# Reshaping a minibinder for a DUF302 domain-containing protein

The target is a DUF302 domain-containing protein from unclassified Actinomycetota: MRMGELSVILDQPLEKAEASVRHALKEQGFGVLTEIDVAQVFKDKLDVTRRPLKILGACNPVMANEAISRDIDVALVLPCNVVLDAVSDTQTVVSIADPMTIMPGADLSDLVDQAKKRLAAVVETLAKPGPTVEPGLVD

The starting binder has 63 residues: SNEESEEERVKELEEEFERVMEEAEKTGDKSLLAEFAKEMQRNQDIVGAPMLTAFAKFVLAFP

Structure prediction before any mutation:
Amino acid sequence: MRMGELSVILDQPLEKAEASVRHALKEQGFGVLTEIDVAQVFKDKLDVTRRPLKILGACNPVMANEAISRDIDVALVLPCNVVLDAVSDTQTVVSIADPMTIMPGADLSDLVDQAKKRLAAVVETLAKPGPTVEPGLVD
Amino acid sequence: SNEESEEERVKELEEEFERVMEEAEKTGDKSLLAEFAKEMQRNQDIVGAPMLTAFAKFVLAFP
């Protein structure tokens, strides 16, 4: 999978990666509003089997409400997509939509900068090994 | 170079995506979508999140 700016590779299968992503988003004030299980959709609609892939729609409600109050058309491009692609049994690529790309208006630039900083912090959290995990406790 | 070949593969895959969507809408033939899904899997090294998202949402909405 090609990787964008707000992307990270997790050494986790998709289920564990999703739990990590949801936790990191919540720490930065983002809730998950929508979910598409793409592998299930392909199986149900097309009878095609593919490796696990999930698309989450993430939103910080305080920032979103302020952005929509300034420009109602922001509602057309939210929530932000977060893509989890299990590229192997042990690795998941997480990709987050860049808010600068989806909300390019100059009158929104302060909110876009804040959102990008928080989403970059999500990526940084996901890139870290757990600080409480000791070598003898992880197999 | 390898970068130029990858760009050509991406462009070809994007053009096929557009053609497949148009034909599937005209005919109602889901087998076209199934074949393209398999093509993306065979080319997963060059498929990015935007194409995956767009295709998945198209399939989800397809009657």
């Amino acid at each position: 999978m090609r990787m964008g700016e707000l992307s990270v590779i997790l050494d986790q299968p998709l289920e564990k990666a999703e739990a990590s992503v949801r936790h990191a988003l919540k720490e930065q004030g983002f809730g998950v509003l929508t979910e598409i299980d793409v592998a299930q959709v392909f199986k149900d609609k097309l009878d095609v089997t593919r490796r696990p892939l999930k698309i989450l729609g993430a939103c910080n409600p305080v920032m979103a409400n302020e952005a929509i109050s300034r420009d109602i058309d922001v509602a057309l491009v939210l929530p932000c997509n977060v893509v989890l692609d299990a590229v192997s049994d042990t690795q998941t690529v997480v990709s987050i939509a860049d808010p600068m790309t989806i909300m390019p208006g100059a009158d929104l630039s302060d909110l876009v900068d804040q959102a990008k900083k928080r989403l970059a912090a999500v990526v940084e959290t996901l890139a870290k090994p757990g600080p409480t995990v000791e070598p003898g406790l992880v197999d | 170079s390898n970068e130029e070949s990858e760009e050509e593969r991406v462009k070809e895959l994007e053009e096929e995506f557009e053609r497949v969507m148009e034909e599937a809408e005209k005919t109602g033939d889901k087998s076209l979508l199934a074949e393209f899904a398999k093509e993306m899997q065979r080319n997963q090294d060059i498929v990015g999140a935007p194409m995956l998202t767009a295709f998945a949402k198209f399939v989800l909405a397809f009657p």

The site combines a helical patch of the target (V38, V41, F42, K45, L46), a strand surface (L53, I55, N81, V83, D85), a loop from V48 to R51, and the N-terminal M1 and R2. The binder meets it mainly with helices 2 and 3 and the loop between them.

Structures and outcomes here are computed rather than measured, so every effect on binding is a prediction. Each candidate is compared with the parent, the best design up to that point. Changes are always in the binder, and target residues are labeled as such.

## A56Q

A56, in helix 3, rests against target V38. With glutamine there, the candidate is far inferior by the score and is dropped. It has no reliable bound pose, probably because a space that fits a methyl group cannot take a longer, polar side chain.

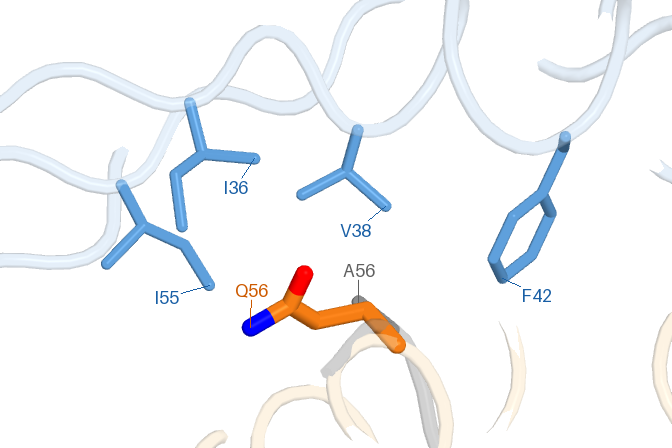
A56Q near target I36, V38, F42 and I55, with the old side chain gray, the new one orange and target residues blue. In every panel, a dashed line is a polar contact in that particular model; the text counts only contacts that most of the models share.

## L33F/I46L

In helix 2, L33 packs against target L46, while I46 grazes target R2. The pair is expected to hurt, and the parent stays. The binder's placement becomes uncertain. The aromatic ring may crowd target L46, but the two changes cannot be separated.

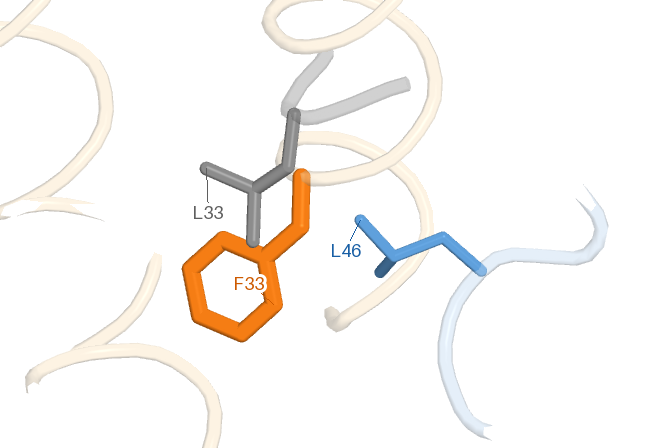
L33F beside target L46.

## V10L/V47I

V10 in helix 1 brushes target R2, and V47 in the loop makes a backbone-to-backbone hydrogen bond with it. These changes are computed to be neutral and are not kept. I47 preserves the bond, which needs no particular side-chain atom, while L52 loses its packing against target L53.

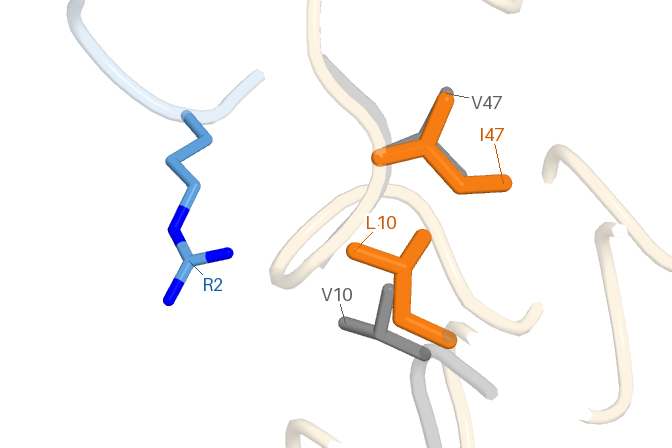
V10L and V47I around target R2.

## V59W

V59, in helix 3, nestles among target V41, F42, K45 and L46. Tryptophan is computed to be strongly unfavorable and is rejected. No dependable complex emerges, suggesting that an indole ring is too large for this enclosed spot, even though it is hydrophobic.

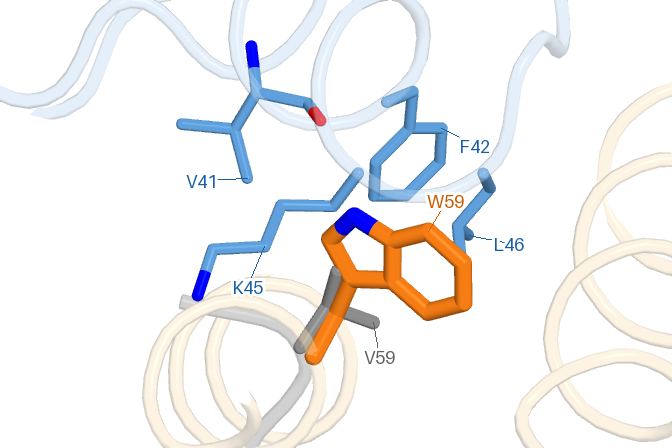
V59W, laid onto the parent's pose, with target V41, F42, K45 and L46.

## G48S

G48, in the loop before helix 3, lightly contacts target M1 and R2. Serine is superior by the score, and this candidate becomes the parent. The contacts do not explain why: S48 remains peripheral, Q41 loses its packing against target R50, and K57 loses a hydrogen bond to target N81. Replacing flexible glycine may steady the loop.

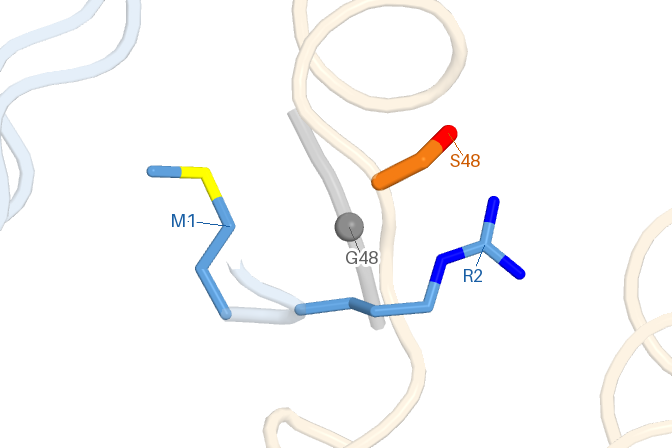
G48S next to target M1 and R2.

## D45W/V47D

D45 in helix 2 skims target M1 and R2, and V47 bonds to the backbone of target R2. Together the changes are expected to hurt badly, so they are discarded. The binder cannot be placed with confidence. A charge at 47 or bulk at 45 could disturb the loop's fit against the target's N-terminus.

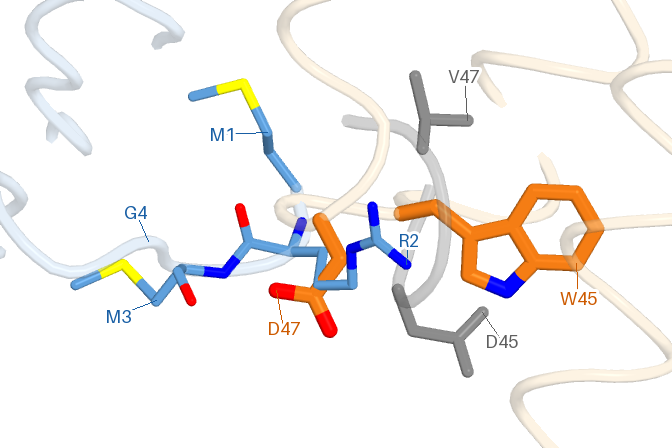
D45W and V47D, laid onto the parent's pose, with target M1, R2, M3 and G4.

## Q41E/D45H

Both positions are in helix 2, where Q41 now only grazes target T49 and R50, and D45 target M1 and R2. The pair is computed to be favorable and is carried forward.

E41 packs against target R50 and R51, forming a salt bridge with the latter and a hydrogen bond to its backbone. Elsewhere, K38 gains packing against target V48, and Q44 against target V87. Since H45 stays peripheral, the likelier contributor is the acid placed beside two arginines, though it is not tested alone.

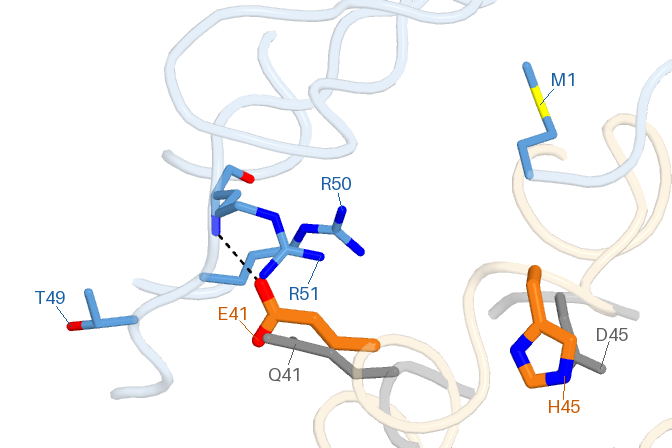
Q41E and D45H with target M1, T49, R50 and R51.

## E7R/Q44S

E7 in helix 1 has no lasting target contact. Q44 in helix 2 shares a backbone hydrogen bond with target M1, bonds to target R51 and D85, and packs against target V87. The changes are expected to help, and both enter the parent.

R7 remains off the interface, and S44 keeps only the backbone bond. Contacts therefore do not account for the gain, although it suggests that the glutamine's other interactions are dispensable.

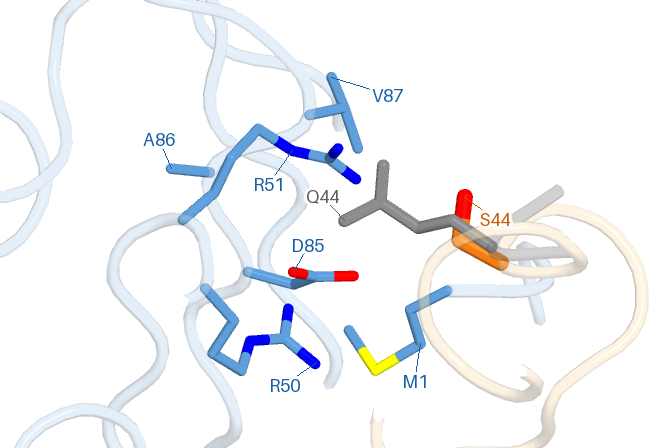
Q44S with target M1, R51, D85 and V87.

## A37S/E41Q

In helix 2, A37 lies against target F42, and E41 engages target R50 and R51. By the score this candidate is inferior, and the parent stands. S37 still meets target F42 and L60 gains contact with target I36, but Q41 retains only packing against target R50. The lost salt bridge is a plausible cause, though a hydroxyl beside the aromatic ring may also cost something.

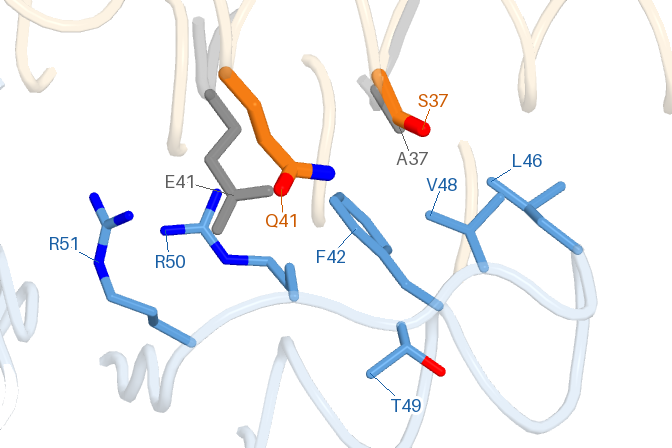
A37S and E41Q with target F42, R50 and R51.

## V10I/L52V/L60A

V10 brushes target R2. In helix 3, L52 packs against target M1 and L53, while L60 touches target V41 and bonds through its backbone to target K45. The score is essentially unchanged, and nothing is adopted. I10 stays marginal, V52 keeps only target L53, and A60 hardly reaches the target. Neither leucine appears essential.

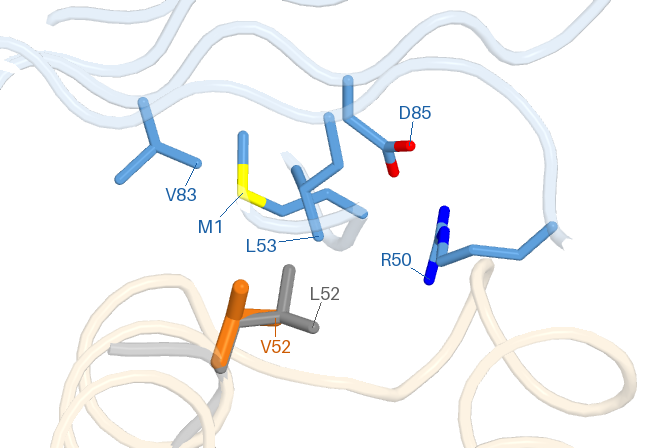
L52V with target M1, L53 and V83.

## K38R

K38, in helix 2, leans on target V48. Arginine is expected to make little difference, so lysine stays. R38 makes the same contact, presumably because either side chain offers a hydrocarbon stem for packing.

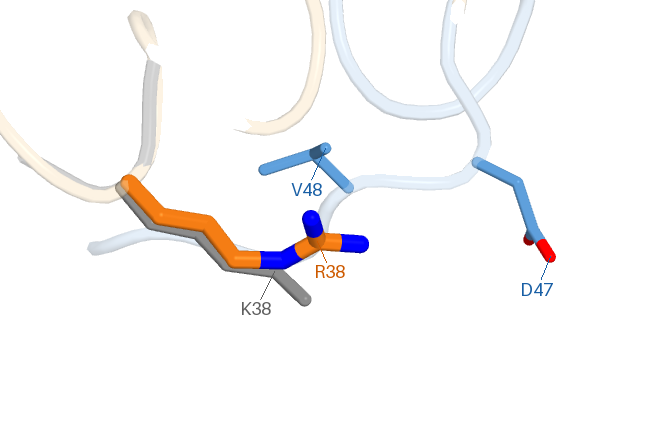
K38R beside target D47 and V48.

## F55S

F55, in helix 3, packs against target F42. Serine is computed to be unfavorable and is not kept. S55 scarcely reaches the ring, and both the E41 salt bridge and the L60 bond to target K45 disappear. M40, S44 and V59 gain contacts with target F42, R51 and V41, respectively, but these apparently cannot make up for removing a large nonpolar surface.

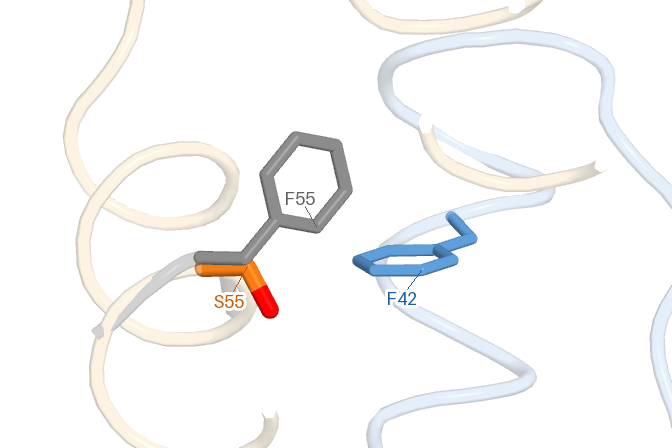
F55S facing target F42.

## F55W/V59I/F62S

F55 contacts target F42, V59 contacts target F42, K45 and L46, and F62 in the tail bonds through its backbone to target K45. The candidate is far inferior by the score and is set aside.

All those contacts survive, and I59 adds target V41. S44 and L60 also gain contacts, while K38 loses target V48. This pattern does not explain so large a drop. Two enlarged side chains around target F42 may strain the fit, but no single change can be blamed.

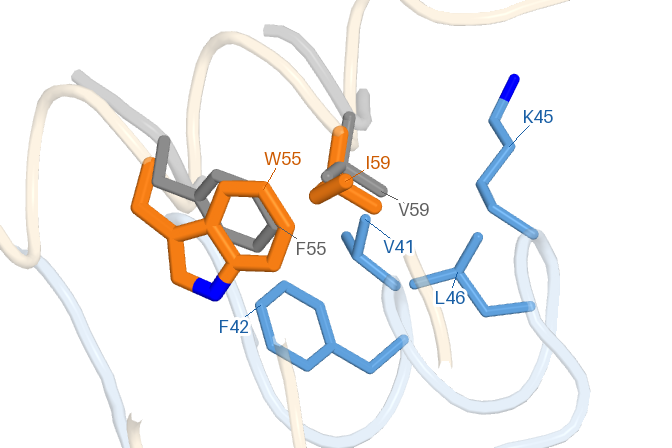
F55W and V59I with target V41, F42, K45 and L46.

## L52T/L60I

L52 lies against target M1 and L53, and L60 meets target V41 and K45. The computed effect is neutral, leaving the parent in place. T52 holds only target L53. I60 trades the bond to target K45 for packing against target I36, which K57 releases. Both positions again seem tolerant.

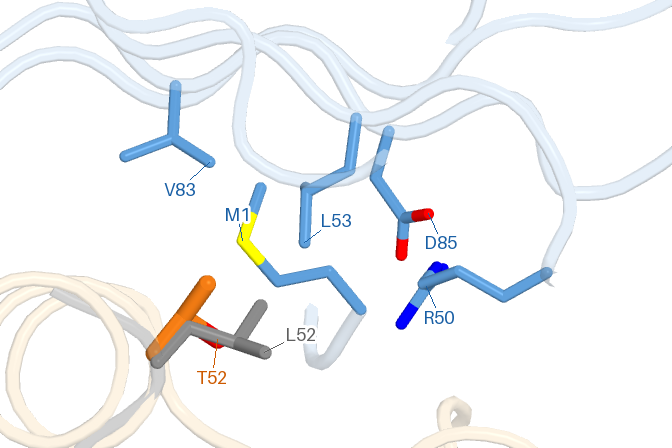
L52T with target M1, L53 and V83.

## L60I

Here L60, with its packing against target V41 and backbone bond to target K45, changes alone. Isoleucine is expected neither to help nor to hurt, and leucine remains. I60 again gains target I36 and loses the bond, so the two effects may be small or may cancel.

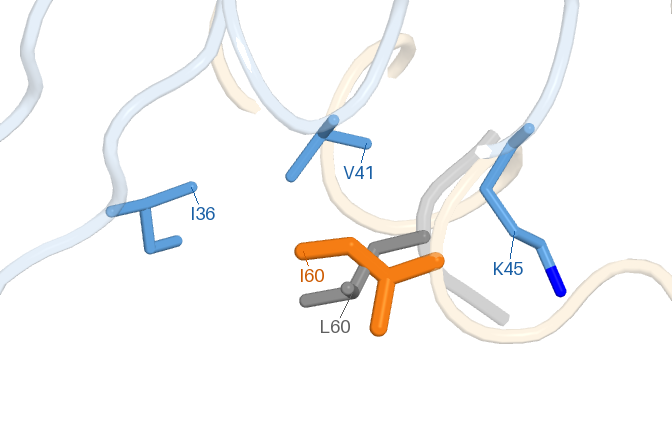
L60I with target I36, V41 and K45.

## V10Y/V47W

V10 sits at the edge of target R2, whose backbone pairs with that of V47. The two aromatics are computed to be highly unfavorable and are rejected. Neither keeps a steady target contact, and the backbone bonds from S44 to target M1 and from L60 to target K45 also vanish. The added bulk probably displaces the loop from the target's N-terminus.

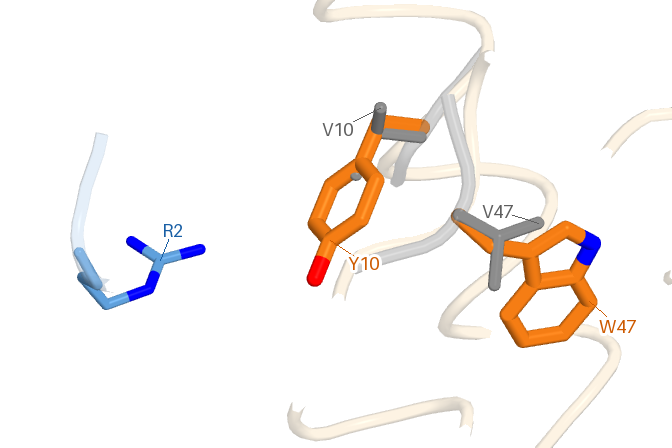
V10Y and V47W near target R2.

## H45E

H45, in helix 2, only skims target M1 and R2. Glutamate is about level with the parent by the score and is not adopted. E45 is just as peripheral and forms no salt bridge with target R2, suggesting that a nearby opposite charge is not enough without suitable geometry.

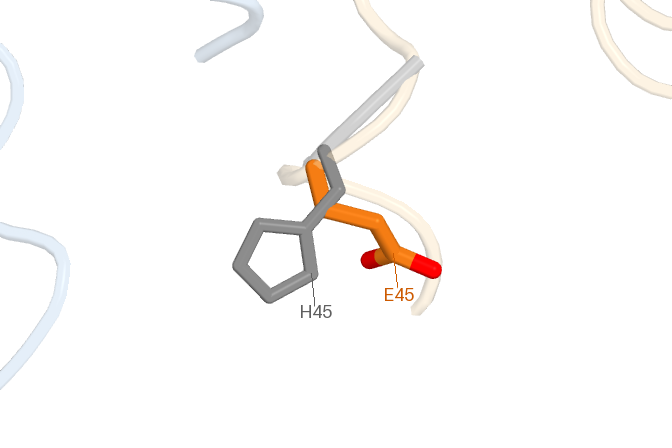
H45E, with no target residue close enough to be drawn.

## S31K/L52I/T53V

S31 in helix 2 has no steady target contact. In helix 3, L52 packs against target M1 and L53, and T53 against target I55. This combination is expected to help and becomes the parent.

K31 stays off the interface. I52 and V53 keep the earlier contacts and add target V83 and N81, respectively. Branched, nonpolar side chains plausibly cover the target's strands more fully, although the credit belongs to the three changes together.

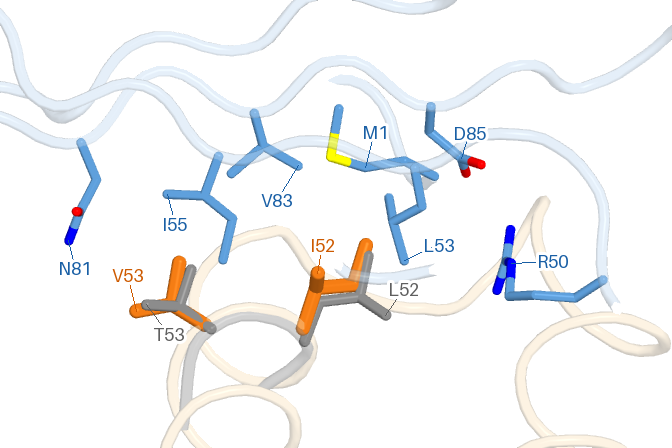
L52I and T53V with target M1, L53, I55, N81 and V83.

## H45N

H45 still lies at the fringe of target M1 and R2. Asparagine is computed to be neutral, so histidine is retained. N45 makes the same faint contacts, consistent with a position that accepts several polar residues.

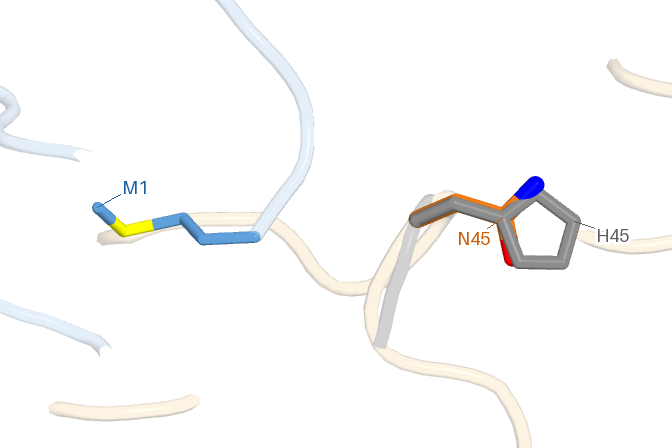
H45N near target M1.

## The resulting design

The best design carries E7R/S31K/Q41E/Q44S/D45H/G48S/L52I/T53V. It is far superior to the start by the score, and its interface is predicted with confidence.

Its sequence is: SNEESERERVKELEEEFERVMEEAEKTGDKKLLAEFAKEMERNSHIVSAPMIVAFAKFVLAFP

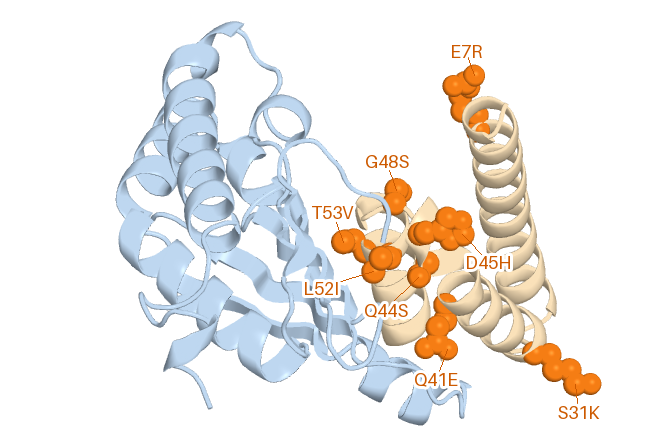
The whole final complex, with the target pale blue, the binder pale orange and side chains that differ from the start as orange spheres.

## What this target wants from a binder

Against the target's helical patch, the predictions favor closely fitted nonpolar side chains: binder L33, small A37 and A56, aromatic F55 and compact V59. Over the target's strands they favor binder A49 with the branched I52 and V53.

The preferred polar contacts are a glutamate at binder position 41, paired with target R51, and backbone hydrogen bonds from S44 and V47 to target M1 and R2. Valine or isoleucine suits position 47, and serine is favored over glycine at 48. Binder K30 and F62 add hydrogen bonds to target K45, while positions 38, 45 and 60 allow some variation.

The predictions argue against glutamine at 56, tryptophan at 59 and serine at 55. Less directly, because the evidence comes from combined changes, they also discourage removing the acid at 41, putting charge or bulk at 47, and enlarging 33 or 55.